# Nanobody variants against HypA

The target was the hydrogenase maturation factor HypA from the Terrabacteria group.

Target sequence: MHELSVASDLLELVQAELKGQEVQVESIHLKLGVLAGVVKEALEFSFEVVTQRTELAGAKLLIEDVPLGIYCLNCKAEKVLEGVQSLRCPECGQLSGDIRQGKELELVTLAVRDLERQEVYG

Starting nanobody, numbered sequentially: QVQLVESGGGLVQAGDSLRLSCAASGLTSSIKSMGWFRQAPGREREFVASINKGGTSTYGTDSVKGRFAISRDNAKNTMYLQMNSLKPEDTAVYYCAAIARDRSGLPDSYWGQGTQVTVSS

Predicted starting complex, target first:
């Protein structure tokens, strides 16, 4: 996956979400899973580069790392793993192929500020 | 306020090495991070590597990691990309980019004009 393309796609996604709104984007909250295939710092650099000539210039990209998580059928519960070397439940040791998190590349929220028109009362 | 000029590209054979340079001029003290992108014909421009003010580097793909080394000479305001074990798929125009802050502290970015790297098999 190419971080510059991901950054451009994110820019387009935010622009589409805010089409027709008179707001300034202050920050963008993105979930990035450990298995997403995207290097966090490369994405941050690429995002800053692609946004400078757009209405998103100055917006902060806030990346939340999402660890690997599986569903354990034996425990009937989701389990968060500390690495990616094993798909074993940390409580019971059962292998699971049911990955429930860790692949995210997901826009979660936008923090925006309304663009206020100056009104002259007189 | 910052100008970037790439150099060092050329035509080489697979397995050769090249070192690219990106010389920065103007308000160079405002530069926070610098990086390399590349664009092959008919493809989108892609991230190659970046380096921050403290010298910490980041690489895009595993095929670049281990073959390319980014470095920075702050005294010369120049960033380098050492490219070893070049492959035909590395053929592209290589662009230097910089992220800086203006006098008000707002982010600003700059691109160089690009330098052609062609790797024949």
């Amino acid at each position: 996956m190419h971080e510059l393309s991901v950054a451009s796609d994110l820019l387009e996604l935010v622009q589409a979400e805010l089409k027709g709104q008179e707001v300034q984007v202050e920050s963008i909250h993105l979930k990035l899973g450990v298995l997403a295939g995207v290097v966090k710092e490369a994405l941050e650099f690429s995002f800053e580069v692609v946004t400078q000539r757009t209405e998103l210039a100055g917006a902060k990209l806030l990346i939340e790392d999402v660890p690997l998580g599986i569903y354990c059928l034996n425990c009937k519960a989701e389990k968060v793993l500390e690495g990616v070397q094993s798909l074993r439940c940390p409580e019971c040791g059962q292998l699971s192929g049911d990955i429930r998190q860790g692949k995210e590349l997901e826009l979660v929220t936008l923090a925006v500020r309304d663009l206020e028109r100056q009104e002259v009362y007189g | 306020q910052v100008q970037l000029v790439e150099s060092g590209g050329g035509l080489v054979q697979a397995g050769d090495s090249l070192r690219l340079s990106c010389a920065a001029s103007g308000l160079t003290s405002s530069i926070k991070s610098m990086g390399w992108f590349r664009q092959a014909p008919g493809r989108e421009r892609e991230f190659v590597a970046s380096i921050n003010k403290g010298g910490t580097s980041t690489y895009g793909t595993d095929s670049v990691k281990g073959r390319f080394a980014i470095s920075r000479d702050n005294a010369k305001n120049t960033m380098y990309l050492q490219m070893n074990s070049l492959k035909p798929e590395d053929t592209a125009v290589y662009y230097c980019a910089a992220i800086a802050r203006d006098r008000s502290g707002l982010p600003d970015s700059y691109w160089g004009q690009g330098t052609q790297v062609t790797v024949s098999s």

All structures and binding outcomes here came from computation, and none was measured.

## S50A/P107L/S109T

The binder's Ser50 (CDR2) lay against target Phe45, while Pro107 and Ser109 (CDR3) met target Gly58 and Gln52. The variant was predicted to bind more weakly than the starting design, which remained the incumbent. It had no reliable pose, leaving the cause unclear.

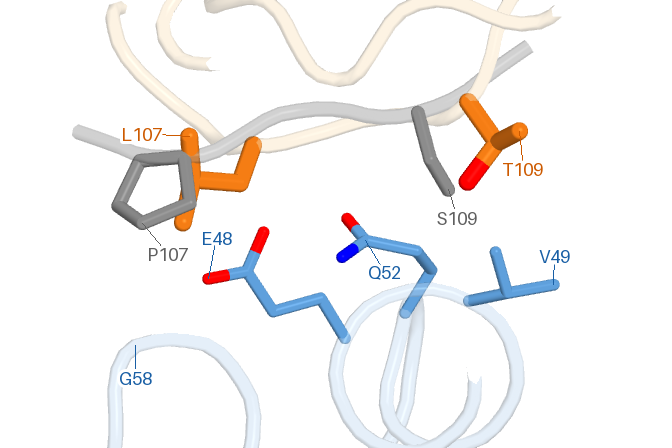
S109T and P107L near target Glu48, Val49, Gln52 and Gly58, with old side chains gray, new ones orange and target residues blue. Dashes in these pictures mark polar contacts in a single prediction; the discussion ignores those that don't recur across predictions.

## I99L/L106E

In CDR3, Ile99 packed against target Phe45, Glu48 and Val49, whereas Leu106 had no lasting contact. Predicted binding was tighter, and this variant became the incumbent. Leu99 kept the same partners and Glu106 stayed free, while Ala97 and Pro107 lost their packing. Leucine may fit this largely nonpolar patch better, though neither substitution was tested alone.

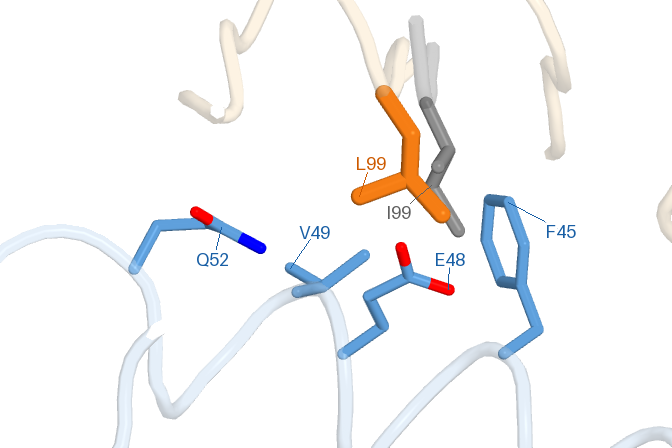
I99L beside target Phe45, Glu48, Val49 and Gln52.

## S50M/D108I

Ser50 rested on target Phe45, and the incumbent's Asp108 (CDR3) formed a salt bridge with target Arg53. The model predicted much weaker binding and gave no dependable pose. Methionine may have crowded the ring, and isoleucine could not pair with arginine's charge.

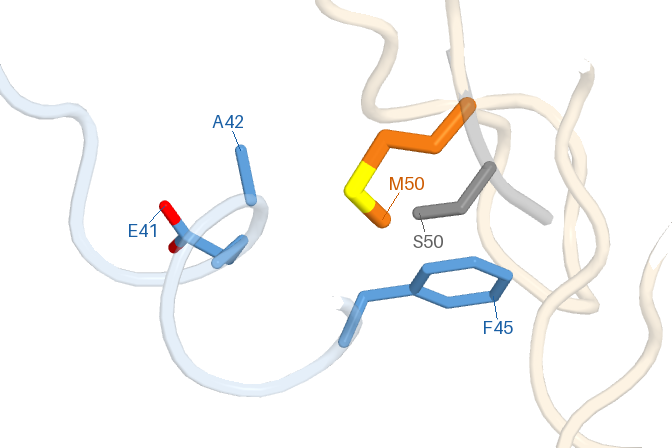
S50M near target Glu41, Ala42 and Phe45.

## K53S/S57P

Neither Lys53 nor Ser57, both in CDR2, touched the target consistently. The variant was predicted to bind much more tightly and replaced the incumbent. The new residues also made no lasting contact, although framework Trp111 gained packing against target Leu4. Proline may have stiffened the loop, but the contacts did not explain so large a gain.

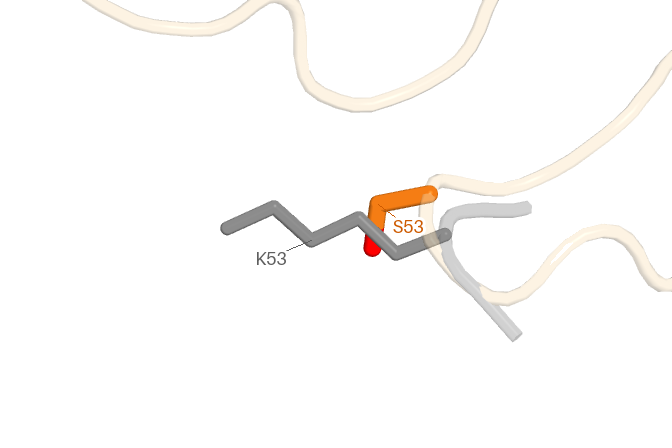
K53S, with no target residue near enough to draw.

## S53R/L99I

The binder's Ser53 had no regular partner, and Leu99 covered target Phe45, Glu48 and Val49. Predicted binding became much weaker. Arg53 of the binder found no partner either, while Ile99 left Phe45 and reached target Gln52. Losing the ring contact may have mattered, but isoleucine had made it in the starting design, so the restored positive charge in CDR2 was also a suspect.

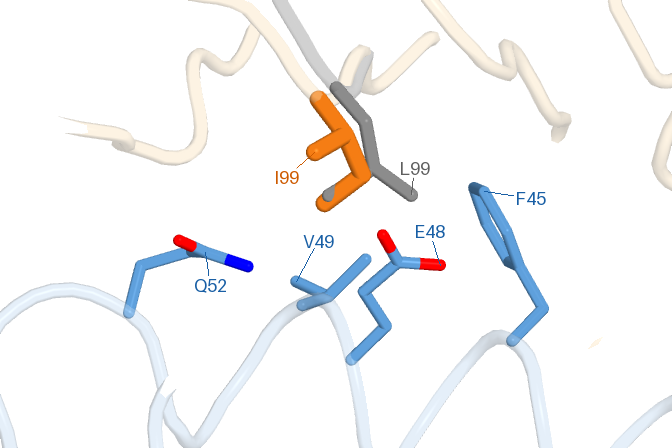
L99I among target Phe45, Glu48, Val49 and Gln52.

## S33Y/G35Q

In CDR1, Ser33 packed against target Phe45 and Gly35 grazed it. This pair was predicted to bind much more weakly, with no trustworthy pose. The larger side chains probably filled space the ring needed.

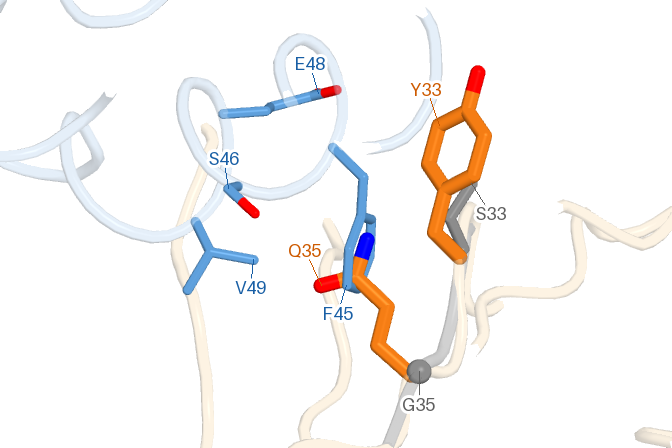
S33Y and G35Q overlaid on the incumbent's pose, near target Phe45, Ser46, Glu48 and Val49.

## G35E/S50L/D108Y

Gly35 and Ser50 bordered target Phe45, and Asp108 paired with target Arg53. Much weaker binding was predicted, and the model could not place the binder reliably. Crowding the ring, putting a charge beside it or removing the salt bridge could each have contributed.

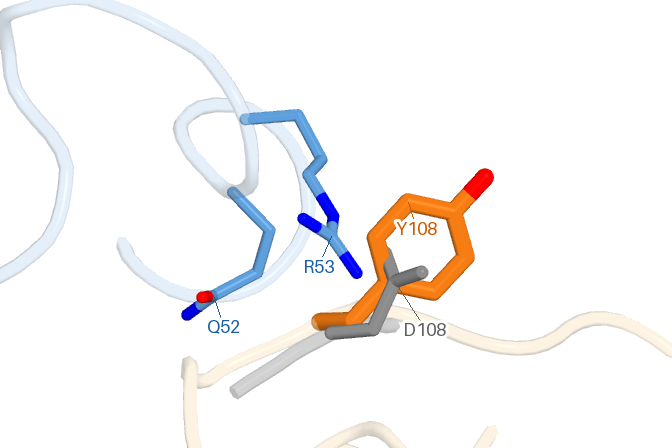
D108Y overlaid on the incumbent's pose, near target Gln52 and Arg53.

## S33W/G35I

Ser33 lay on target Phe45, with Gly35 just within reach of it. The prediction was for much weaker binding, without a settled pose. Hydrophobic residues often suit an aromatic partner, but here there was probably no room for them.

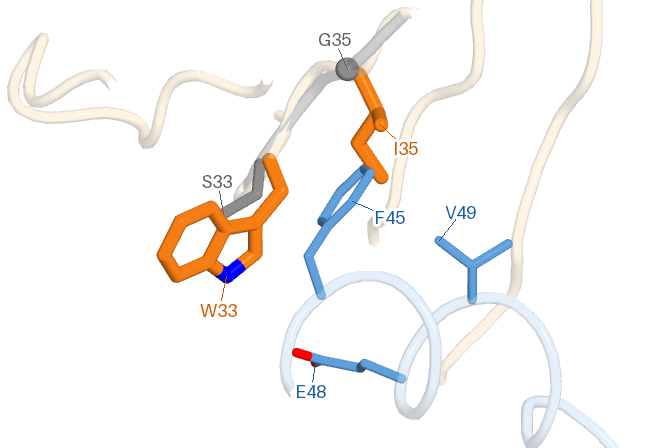
S33W and G35I overlaid on the incumbent's pose, near target Phe45, Glu48 and Val49.

## M34Y/Y59R

Met34 (CDR1) brushed target Phe45, and Tyr59 (CDR2) brushed target Val39. The variant was predicted to bind more weakly. Tyr34 remained marginal, Arg59 made no lasting contact, and the binder's Thr58 came off target Ala42. That edge of the interface may have loosened.

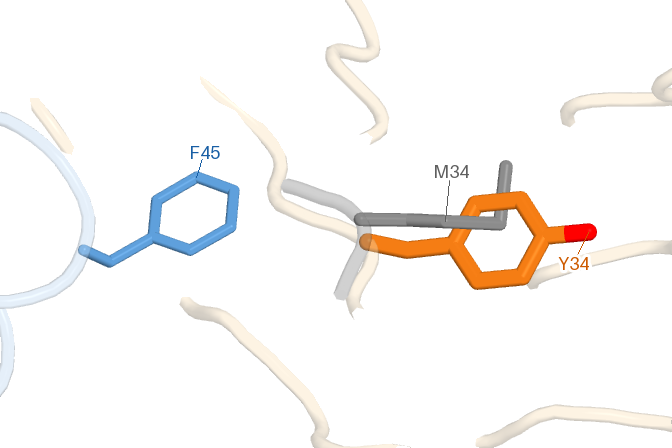
M34Y near target Phe45.

## S29F/A100V/P107T

Ser29 (CDR1) and Ala100 (CDR3) had no consistent contacts, and Pro107 only skimmed target Gln52 and Arg53. Tighter binding was predicted, making this the incumbent. Phe29 and Val100 stayed free, and Thr107 lightly touched target Glu48 and Gln52. Ser109 gained a backbone hydrogen bond to target Arg53, while the binder's Glu46 lost its hydrogen bond to target His2 and Trp111 left target Leu4. Removing proline may have let CDR3 settle, though the three substitutions could not be separated.

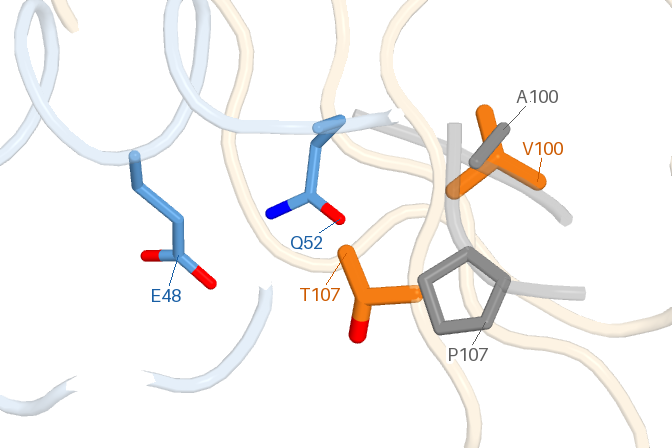
P107T and A100V with target Glu48 and Gln52.

## K32R/A97M

Lys32 (CDR1) formed a salt bridge with target Glu48, and Ala97 (CDR3) sat at the fringe of target Phe45. The variant was predicted to bind much more weakly and lacked a reliable pose. Since arginine kept the positive charge, methionine's bulk beside the ring seemed the likelier cause.

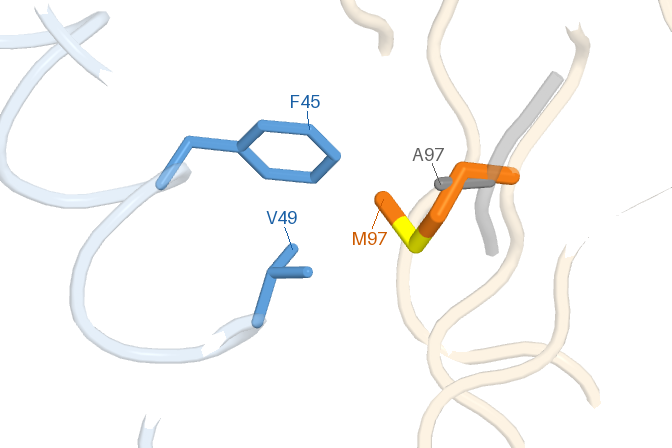
A97M near target Phe45 and Val49.

## S33D/Y59F

Ser33 contacted target Phe45, and Tyr59 grazed target Val39. Binding was predicted to be weaker. Both contacts persisted and Trp111 regained target Leu4, but Asp33 lay close to target Glu48. Repulsion between the two acids was a plausible cost.

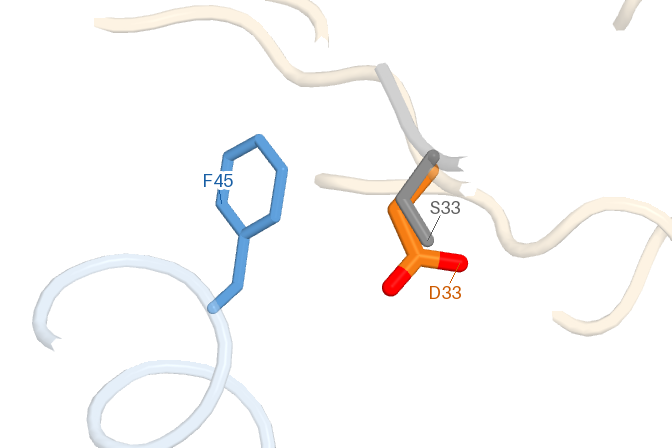
S33D beside target Phe45.

## D108E/S109D

Asp108 paired with target Arg53. Ser109 packed against target Val49 and Gln52, hydrogen-bonded to the Val49 backbone, and used its own backbone to bond with Arg53. The model predicted much weaker binding and found no dependable pose. Aspartate cannot donate a side-chain hydrogen bond as serine does, and the longer glutamate may have misplaced the salt bridge.

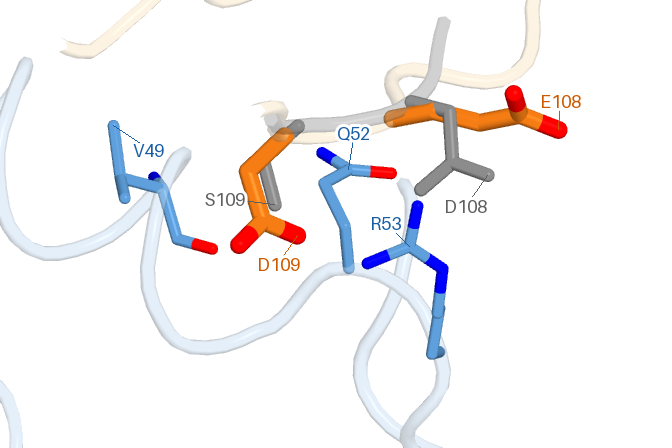
S109D and D108E overlaid on the incumbent's pose, near target Val49, Gln52 and Arg53.

## D108S/Y110R

Asp108 held target Arg53, which Tyr110 (CDR3) touched only lightly. This variant was predicted to bind more weakly. Ser108 merely brushed target Gln52, Arg110 approached Arg53, and Ser109 lost its bond to Arg53. Trading attraction for repulsion probably outweighed Leu99's new packing against Gln52.

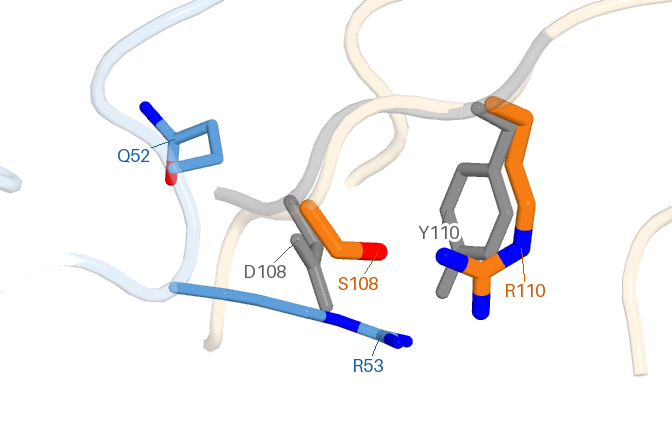
D108S and Y110R near target Gln52 and Arg53.

## G35P/T58L/S109T

Gly35 bordered target Phe45, Thr58 (CDR2) lay against target Glu41 and Ala42, and Ser109 bonded to target Val49 and Arg53. Predicted binding was much weaker, and the pose was uncertain. Proline may have distorted its strand, or the larger residues at 58 and 109 may have fitted poorly.

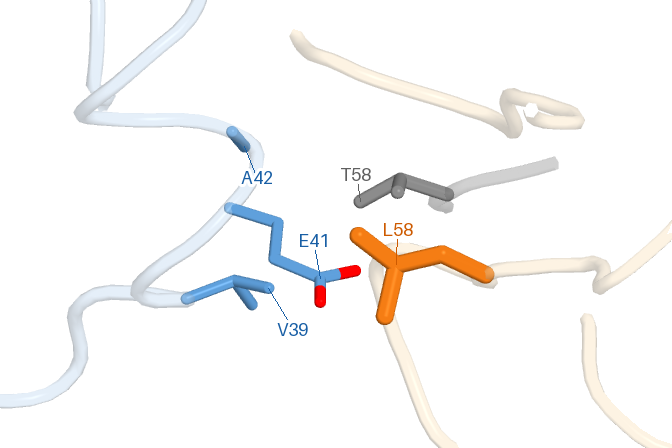
T58L near target Val39, Glu41 and Ala42.

## K32H/M34W/L99N

Lys32 paired with target Glu48, Met34 grazed target Phe45, and Leu99 spanned both of these and target Val49. Weaker binding was predicted. His32 made a hydrogen bond in place of the salt bridge, Trp34 stayed marginal, and Asn99 kept only Glu48. Thr58, Asp108 and Ser109 also lost contacts, although Ala97 gained packing on Phe45 and Thr107 a hydrogen bond to target Gln52. The loss of charge pairing and nonpolar cover probably dominated.

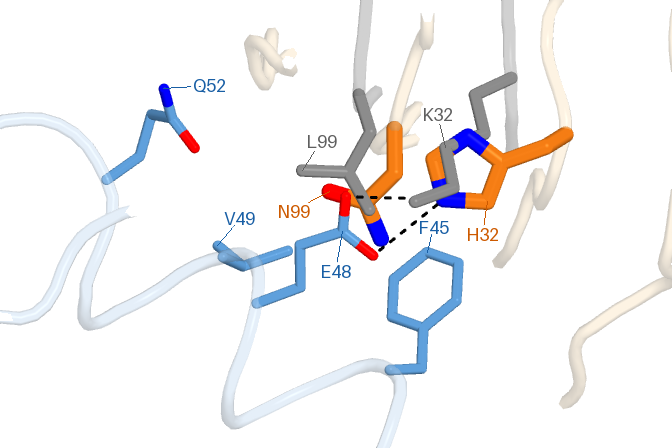
L99N and K32H near target Phe45, Glu48, Val49 and Gln52.

## S50V/L99I/S109Q

Ser50 and Leu99 both met target Phe45, while Ser109 nestled against target Val49 and Gln52. The variant was predicted to bind much more weakly, with no credible pose. Branching beside the ring or glutamine's length may have disrupted the fit.

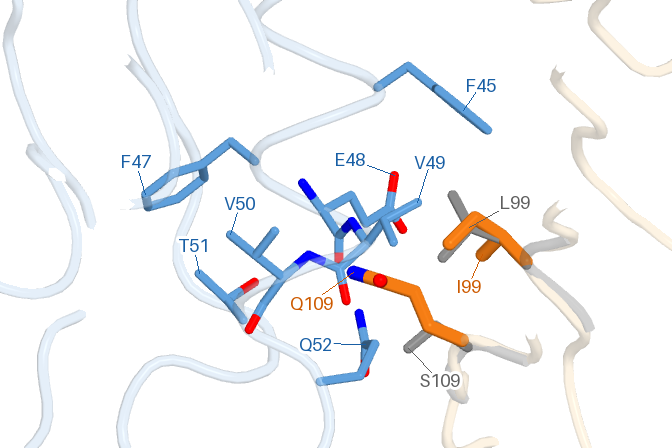
S109Q and L99I overlaid on the incumbent's pose, near target Phe45, Glu48, Val49 and Gln52.

## T107V/S109D

Thr107 lightly touched target Glu48 and Gln52, and Ser109 bonded to target Val49 and Arg53. Predicted binding was much weaker, and no reliable pose emerged. Given how little Thr107 touched, losing the serine hydroxyl seemed the likelier reason.

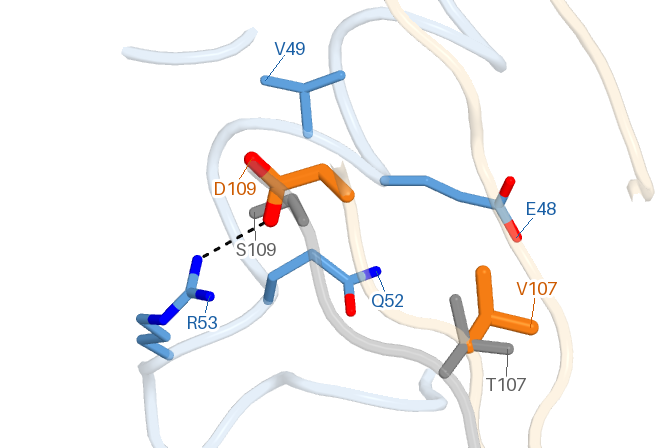
S109D and T107V near target Glu48, Val49, Gln52 and Arg53.

## Final design

The best design carried I99L/L106E, K53S/S57P and S29F/A100V/P107T. It had a confidently modelled interface and was predicted to bind much more tightly than the starting nanobody.

Final sequence: QVQLVESGGGLVQAGDSLRLSCAASGLTFSIKSMGWFRQAPGREREFVASINSGGTPTYGTDSVKGRFAISRDNAKNTMYLQMNSLKPEDTAVYYCAALVRDRSGETDSYWGQGTQVTVSS

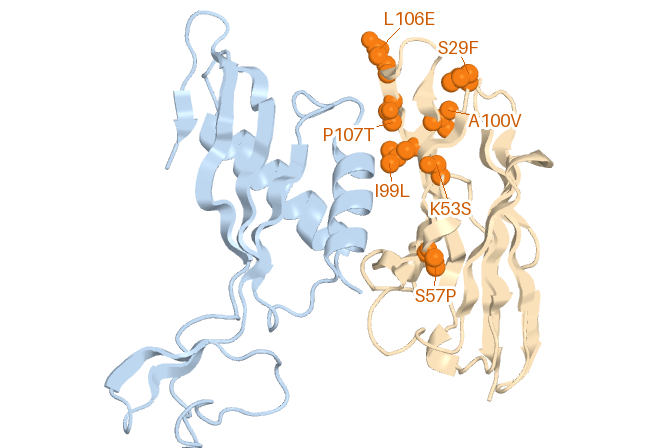
The final complex, with the target pale blue, the binder pale orange and side chains that differ from the start as orange spheres.

## What the predictions favored

The interface centered on target Phe45. Around it, the predictions favored small binder residues (Ser33, Gly35, Ser50, Ala97), with nonpolar Leu99 covering both the ring and target Val49. On either side, the binder's Lys32 paired with target Glu48 and Asp108 with target Arg53. Ser109 supplied a compact hydrogen-bond donor to the target Val49 backbone, and Thr58 lay against target Glu41 and Ala42.

The binder's framework also contributed, though it was never varied. Phe37 and Phe47 packed against target Phe45, Trp111 met target Val49, and residues 44 to 47 engaged the target's N-terminal stretch.

The predictions disfavored bulk around target Phe45, an acid near target Glu48, a base near target Arg53, and every tested replacement of binder Ser50, Asp108 or Ser109. Gains came from keeping those residues while changing mostly peripheral loop positions. Because substitutions always came in groups, each position's preference remained an inference.